A tryptophan sits at the heart of this site on a bacterial NmrA-like domain-containing protein, with phenylalanines, leucines and methionines nearby and polar loops around them. The binder is a 64-residue miniprotein that meets it mainly through its first helix, the loop that follows and its first strand. Every structure and outcome here reflects a computer model's view of the interface, with nothing measured at the bench.

The target sequence is: MRDTILVTGGTGKTGRRIVQQLEARAIPVKAASRTTNAPNRVRFDWYDATSFVAALKDVRSVYLIAPADTVESLDAMRPFLEQAIAAGVERFVLLSSSSIEQGGPLMGQVHEWLAQQSVPYTVLRPSWFMQNFSESQHLMGICHADMIRSATDDGKVGFIDAEDIATVAVEALTDPNFSHTELILTGPAAISYDEVAQIVSDAIGRPISHKRLDARKLGEMFREMGVAADFADVLVQLDIAISEGVENRTTDNVHTVTGREAGSFEAFAQREAAVWKVES

The starting binder is: MSDEEKAKEEIYGYLVFLREYHVLPDATFNMEVPLSKNRIVDVKAKTKYLGDDDYSIKVEIKDD

Predicted structure:
Amino acid sequence: MRDTILVTGGTGKTGRRIVQQLEARAIPVKAASRTTNAPNRVRFDWYDATSFVAALKDVRSVYLIAPADTVESLDAMRPFLEQAIAAGVERFVLLSSSSIEQGGPLMGQVHEWLAQQSVPYTVLRPSWFMQNFSESQHLMGICHADMIRSATDDGKVGFIDAEDIATVAVEALTDPNFSHTELILTGPAAISYDEVAQIVSDAIGRPISHKRLDARKLGEMFREMGVAADFADVLVQLDIAISEGVENRTTDNVHTVTGREAGSFEAFAQREAAVWKVES
Amino acid sequence: MSDEEKAKEEIYGYLVFLREYHVLPDATFNMEVPLSKNRIVDVKAKTKYLGDDDYSIKVEIKDD
């Protein structure tokens, strides 16, 4: 009997939260990893088909995070997806982005491919993660420099808590009658990076500012990091798009799926305050 | 945290961000790193992606 959920990207921001939520509900779960250095993991490598059989054993539903090392997401993922369908997987849940439509680049190609199959699927399209400030590119600036740097100007974003993404994903992975094929996920309010800085300041009792970069300087930073010029331009364009209002929206989809309101940035900041408080 | 440790953590945060957009600089590069409110330094970094969320990161801080 197939009863297990396979979580690819099981150590990342959403994947680890999905694993934790499934375990708390006593639902069988395998966290995929290129290594097997934890007891609840299965070895999985997109480029090694010999890893697919064990990963797919007893699996009913799969959470998909595309491999990070290529822009040709569908080409990398298709061998596994075809084998998963042949093995009888009953549902796929794909992590995409609010900036990537069906048929677009990266996960948009995987989205389009899944839509042509007979297997149920849901594509999650979250806005920017609140965890960018507690776990990735903005963390150390807050901790050690009292600043958040961006080229977003006054642009607003419906930042989403990765915990809420995980809760929606768990519902899609576990409910056999889940009917949504695509969900744009946001938090409850669209806020600017100035507002983020103020919310963080209030949570930790220390002033944090938003340092506004121009787009050229941001692009120079990425190119100096060895990012190819075309990719550097794409990354800069993400902040430009925010400055132009592209992410200035909210949806009710967290509430629609879970029955609960999406967590606010304020609630997130209060919860994560200790991460930003450093010894003076 | 030493200046070197702060620099590695700043670089790690950007590598996680870049990986989420399928950009994985497996190379030597330079980056401005804010070590404190009033101190931004140039850092030369050498990185290698090791899978999952793991990187090898070596840094040289350029005091200039």
């Amino acid at each position: 009997m197939r009863d297990t959920i396979l979580v690819t990207g099981g150590t990342g921001k959403t994947g680890r939260r999905i694993v934790q939520q499934l375990e708390a509900r006593a639902i069988p779960v395998k966290a995929a990893s290129r290594t097997t250095n934890a007891p609840n993991r299965v070895r999985f490598d997109w480029y090694d088909a010999t890893s697919f059989v064990a990963a797919l054993k007893d699996v009913r539903s799969v959470y998909l995070i595309a491999p990070a090392d290529t822009v040709e997401s569908l080409d990398a993922m298709r061998p596994f997806l075809e084998q998963a369908i042949a093995a009888g997987v009953e549902r796929f849940v794909l992590l995409s982005s609010s900036s990537i439509e069906q048929g677009g680049p990266l996960m948009g190609q995987v989205h389009e491919w899944l839509a042509q199959q007979s297997v149920p699927y849901t594509v999650l399209r979250p806005s920017w993660f609140m965890q960018n400030f507690s776990e990735s590119q903005h963390l150390m600036g807050i901790c050690h420099a009292d600043m958040i740097r961006s080229a977003t100007d006054d642009g607003k974003v419906g930042f989403i808590d990765a915990e809420d993404i995980a809760t929606v994903a768990v519902e899609a992975l576990t409910d056999p009658n889940f009917s949504h094929t695509e969900l744009i996920l946001t938090g409850p309010a669209a806020i600017s990076y100035d507002e983020v800085a103020q919310i963080v300041s209030d949570a930790i009792g220390r002033p944090i500012s938003h340092k506004r970069l121009d787009a050229r300087k941001l692009g120079e930073m990425f190119r100096e990091m060895g990012v190819a010029a075309d990719f550097a331009d794409v990354l800069v364009q993400l902040d430009i798009a925010i400055s132009e209002g592209v992410e200035n929206r909210t949806t009710d989809n967290v509430h629609t799926v879970t029955g609960r309101e999406a967590g606010s940035f304020e609630a997130f900041a209060q919860r994560e305050a200790a991460v930003w408080k450093v010894e003076s | 945290m030493s200046d070197e440790e702060k620099a590695k953590e700043e670089i790690y945060g950007y590598l996680v961000f870049l990986r989420e957009y399928h950009v994985l600089p497996d190379a030597t590069f330079n980056m401005e790193v804010p070590l404190s409110k009033n101190r931004i330094v140039d850092v030369k970094a050498k990185t290698k992606y090791l899978g999952d969320d793991d990187y090898s990161i070596k840094v040289e801080i350029k005091d200039d």

Each candidate carries one or more mutations in the binder and is compared with the parent sequence, meaning the best design so far.

The first candidate combines Met31Phe and Glu32Tyr on the first strand. Met31 rests against the target's Met225, while Glu32 forms a salt bridge with the target's Lys217. The result is a large predicted loss. The binder can no longer be placed reliably, so there are no new contacts to read. Two rigid rings may fit poorly where flexible side chains were, but the blame cannot be divided between them.

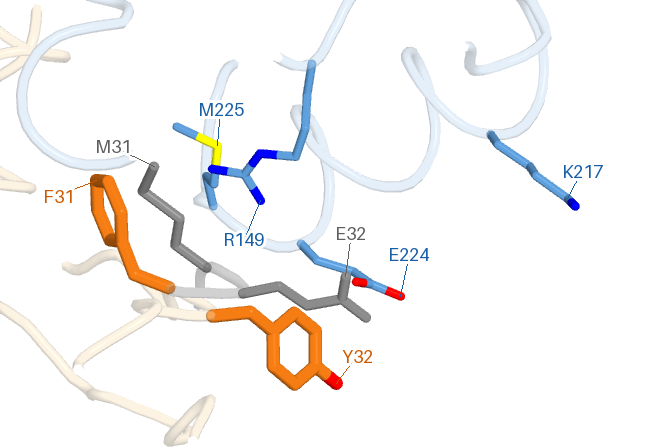
Met31Phe and Glu32Tyr, with old side chains in gray, new ones in orange, and the target's Arg149, Lys217, Glu224 and Met225 in blue. Here and below, any dashes link polar atoms that lie close in one sampled model; the description keeps to bonds found in a majority of the models.

Phe17Tyr adds a hydroxyl to a ring on the first helix that lies against the target's Trp128, Gln137 and Phe222. The prediction is essentially unchanged, and the parent sequence stays. Tyrosine keeps the same neighbours, which suggests that the ring does the work and the hydroxyl is merely tolerated.

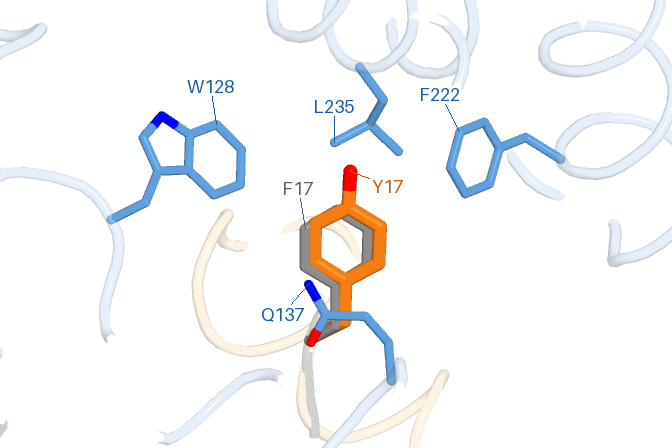
Phe17Tyr among the target's Trp128, Gln137, Phe222 and Leu235.

His22Ser changes the loop after the helix. His22 nestles against the target's Ala66, Ala68 and Leu106 and hydrogen bonds to the backbone of its Pro67 and Thr70. The modelled interaction gets much weaker, and no dependable arrangement emerges. Serine can form hydrogen bonds, but it is probably too short to reach those partners or fill the space.

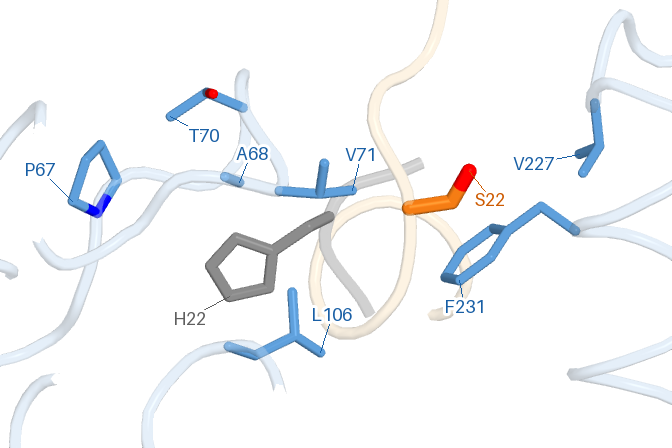
His22Ser near the target's Pro67, Ala68, Thr70 and Leu106.

His22Ile puts a branched, nonpolar side chain in place of the same histidine, with its mix of packing and backbone hydrogen bonds. This candidate comes out far behind in the prediction, again without a clear placement. Since neither a small polar residue nor a greasy one will do, the site seems to need histidine's combination of a flat ring and hydrogen-bonding nitrogens.

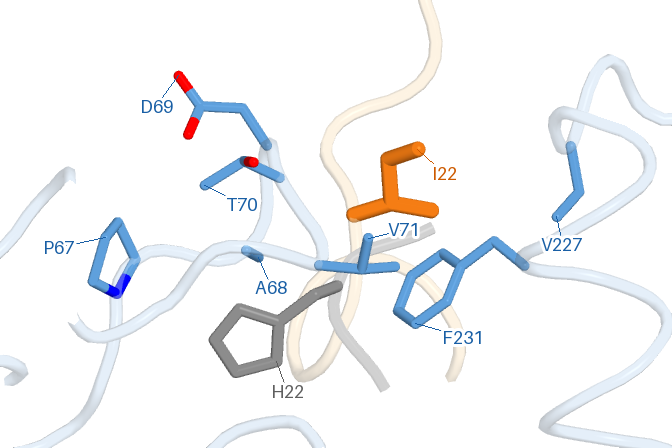
His22Ile beside the target loop from Pro67 to Val71, with the target's Val227 and Phe231.

Asp52Asn alters a later binder loop, where Asp52 hydrogen bonds to the target's Ser33 and the backbone of its Arg34. A large predicted loss follows, leaving the binder's position uncertain. Asparagine has nearly the same shape but is neutral and trades an accepting oxygen for a donating amide nitrogen, so charge or hydrogen-bond pattern may matter in this parent sequence.

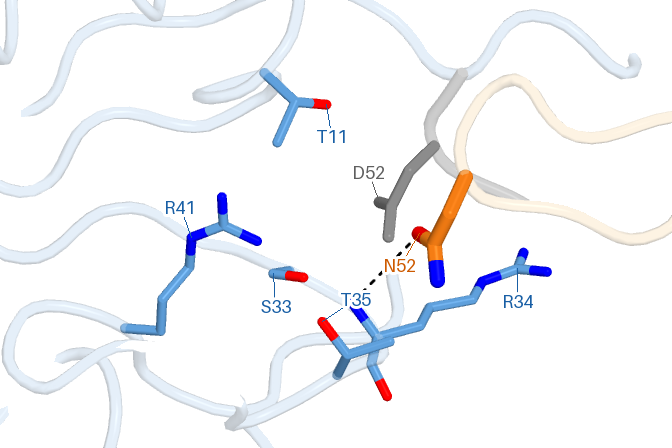
Asp52Asn with the target's Thr11, Ser33, Arg34, Thr35 and Arg41.

Glu10Tyr replaces a helix residue that leans on the target's Met140 and forms a salt bridge with its Arg149. The modelled interaction gets stronger, and this candidate becomes the parent sequence. Tyr10 keeps the Met140 contact and gives up the salt bridge. Elsewhere, the binder's Tyr21, Leu24 and Phe29 pick up the target's Phe231, Ala68 and Glu224, respectively, while its Asn30 loses a backbone hydrogen bond to Glu224 and its Glu32 parts from Lys217. Aromatic rings pair well with methionine, and better packing plausibly outweighs the lost polar contacts.

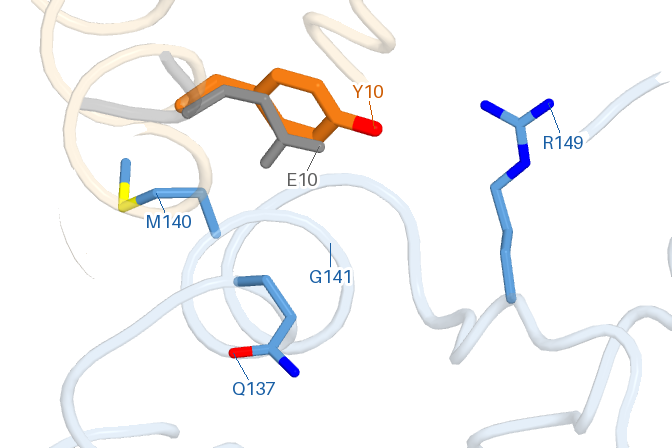
Glu10Tyr next to the target's Gln137, Met140, Gly141 and Arg149.

Leu35Tyr changes a strand residue that only grazes the target's His144. The candidate falls behind in the prediction. Tyrosine engages His144 no more than leucine does, while the binder's Lys37 gains contact with the target's Asp146 and the binder's Tyr14 loses the target's Met225. These shifts do not clearly explain the result.

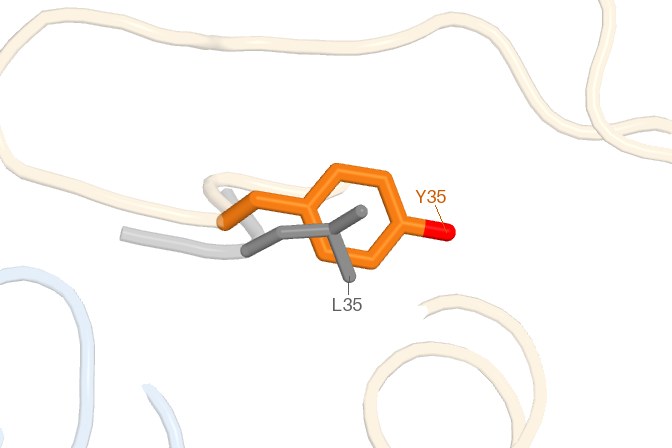
Leu35Tyr, with no target residue near enough to be drawn.

Ala27Leu and Asn30Ile come together, in the loop and the strand. Ala27 brushes the target's Met225 and Gly226, and Asn30 lightly meets its Glu224. The pair brings a predicted loss. Both new side chains stay at the fringe, and although the binder's His22 gains the target's Val71, its Tyr14, Tyr21 and Leu24 lose the target's Met225, Phe231 and Ala68. The added hydrophobic bulk apparently finds little to bury itself against, though neither mutation is tested alone.

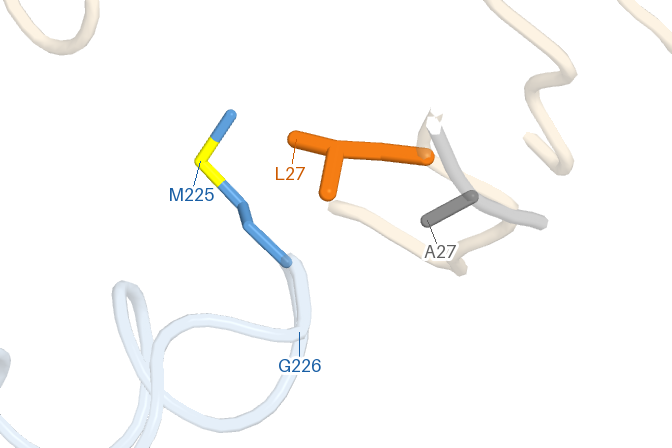
Ala27Leu by the target's Met225 and Gly226.

Phe17Glu puts an acid in place of the helix ring that contacts the target's Trp128, Gln137 and Phe222. The modelled interaction becomes far weaker, with no trustworthy complex to inspect. Tyrosine is tolerated here, so the likely trouble is losing the ring and pushing a charge into largely nonpolar surroundings.

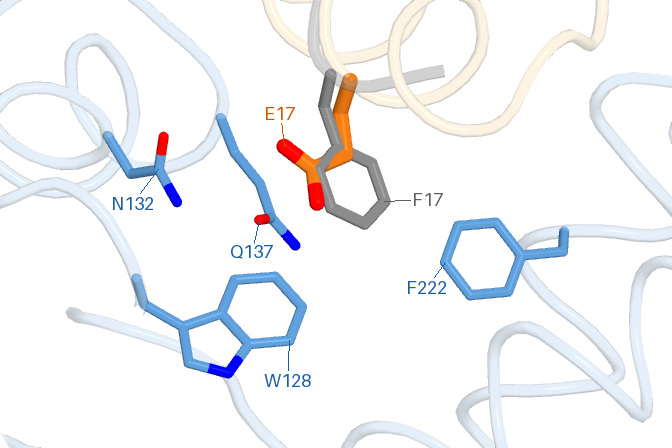
Phe17Glu among the target's Trp128, Asn132, Gln137 and Phe222.

Lys37Pro lies in the loop beyond the first strand, where the lysine's backbone hydrogen bonds to that of the target's His144. It comes out ahead in the prediction and joins Tyr10 in the parent sequence. Pro37 settles against the target's Ala145 and Asp146, and the salt bridge from the binder's Glu32 to the target's Lys217 returns. Proline has no backbone hydrogen to donate, but its ring may compensate by packing closely and stiffening the loop.

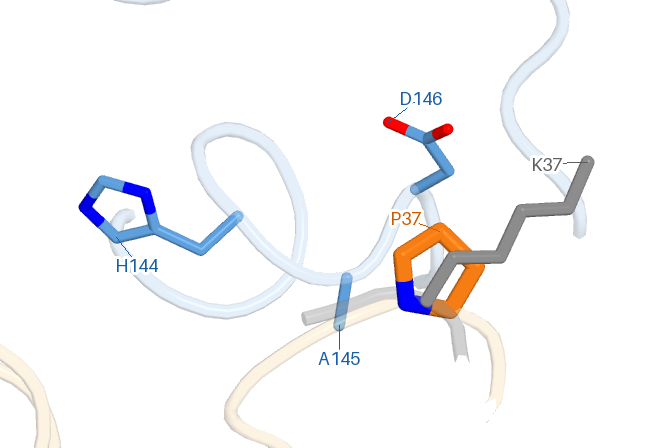
Lys37Pro alongside the target's His144, Ala145 and Asp146.

Met31Arg changes the strand methionine, which now lies against the target's Met221 and Met225. The predicted loss is large, and the binder finds no well-defined position. A charged group would probably have to shed water to sit among these methionines, with little in return.

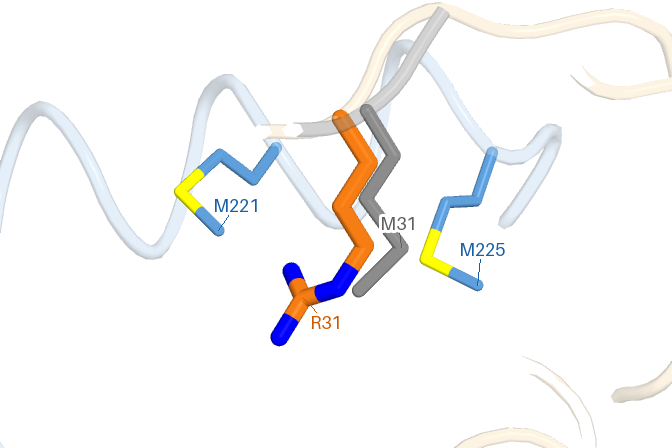
Met31Arg facing the target's Met221 and Met225.

Phe29Trp enlarges a ring on the same strand that touches the target's Glu224 and Met225. The modelled interaction weakens. Trp29 keeps only Met225, and the binder's Tyr21, Leu24 and Met31 lose the target's Phe231, Ala68 and Met221, respectively. The larger ring may nudge the binder out of its close fit.

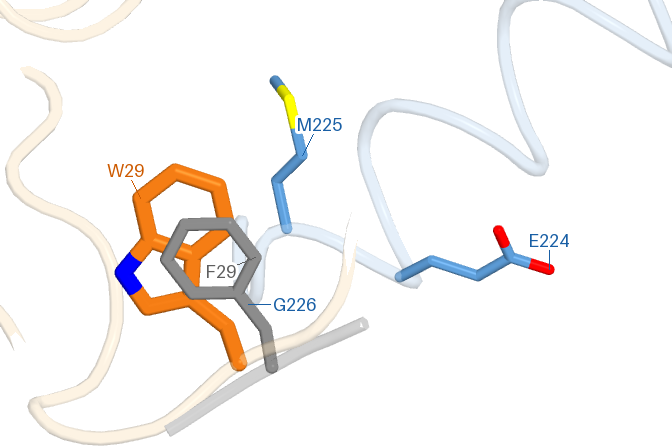
Phe29Trp with the target's Glu224, Met225 and Gly226.

Phe17Leu is paired with Met31Arg, changing both the helix contact with the target's Trp128, Gln137 and Phe222 and the strand contact with its Met221 and Met225. This candidate lands far behind in the prediction and cannot be positioned with confidence. Met31Arg does the same alone, so the result says little about leucine at binder position 17.

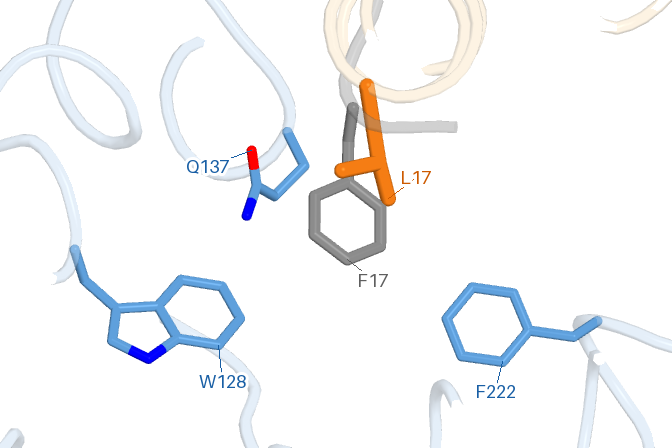
Phe17Leu, laid onto the earlier design's pose, near the target's Trp128, Gln137 and Phe222.

Tyr10Trp and Leu24Phe enlarge a helix residue resting on the target's Met140 and a loop residue resting on its Ala68 and Asp69. Together they give a predicted loss. Trp10 still meets Met140, but Phe24 only skims Asp69. The binder's Glu32 loses its salt bridge, and its Asp52 gains packing against the target's Arg34. A poorer fit at position 24 is a reasonable guess, though the tryptophan cannot be cleared.

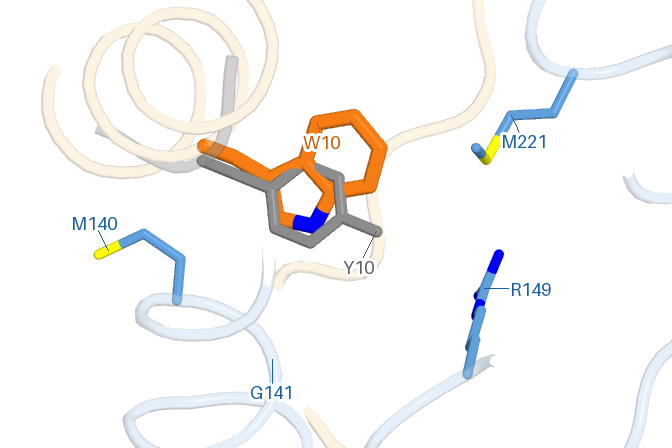
Tyr10Trp near the target's Met140, Gly141, Arg149 and Met221.

Ala27Pro and Asp53Tyr fall in separate binder loops. Ala27 makes only glancing contact with the target's Met225, while Asp53 touches and hydrogen bonds to its Thr11. The outcome is a predicted gain, and both mutations are kept. Neither new residue holds a lasting contact with the target. Instead, the binder's Phe17 and Val23 reach the target's Leu235 and its Pro25 reaches Met225, while its Tyr14, Tyr21 and Leu24 lose the target's Met225, Phe231 and Ala68. Proline may set the loop in a favorable shape, but either mutation could be responsible.

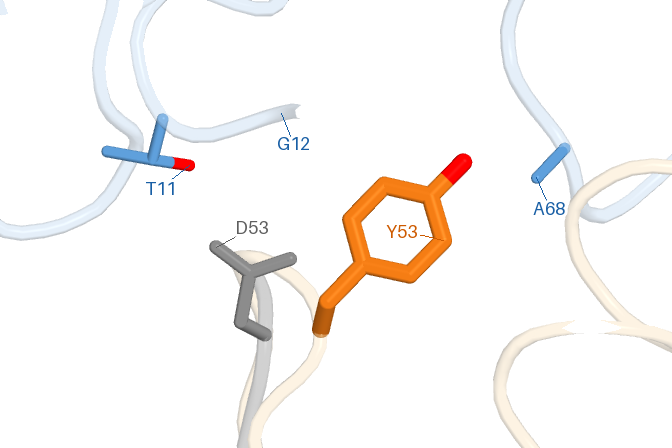
Asp53Tyr with the target's Thr11, Gly12 and Ala68.

The best design overall carries Glu10Tyr, Ala27Pro, Lys37Pro and Asp53Tyr. It comes out far ahead of the start in the prediction, with a confidently modelled interface.

Its sequence is: MSDEEKAKEYIYGYLVFLREYHVLPDPTFNMEVPLSPNRIVDVKAKTKYLGDYDYSIKVEIKDD

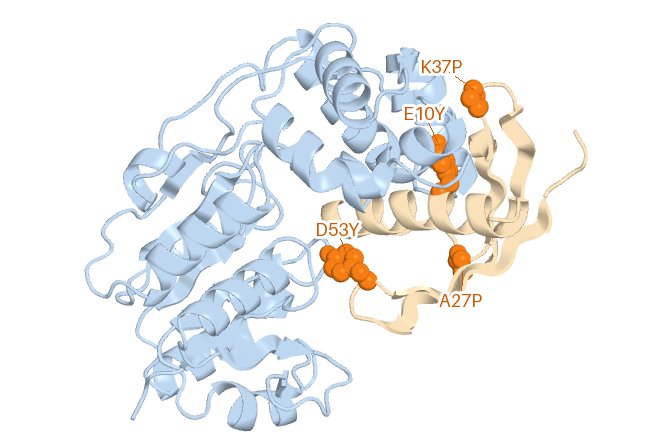
The whole final complex, with the target in pale blue, the binder in pale orange and the side chains that differ from the start as orange spheres.

For this target, the predictions favor a hydrophobic core with a precise polar anchor. Binder position 17 does best with an aromatic ring, phenylalanine or tyrosine, against the target's Trp128 and Phe222, and the binder's Leu18, Tyr21 and Val23 cover the adjoining nonpolar surface. Histidine is preferred at binder position 22, where it both packs and hydrogen bonds to the target's backbone. The target's methionines suit uncharged partners: the binder's Tyr10 on Met140, its Phe29 on Met225, and its Met31 on Met221 and Met225.

At the edges, the predictions favor proline at binder position 37, and proline at 27 together with tyrosine at 53. The salt bridges from binder positions 10 and 32 appear dispensable, as the best design has neither. The binder's Asp52 deserves caution, because asparagine there brings a large predicted loss in the starting design, even though Asp52 shows no steady contact in the final one. The changes to avoid are charge at binder positions 17 and 31, replacement of His22, and extra bulk at positions 29 and 35, and possibly at 24.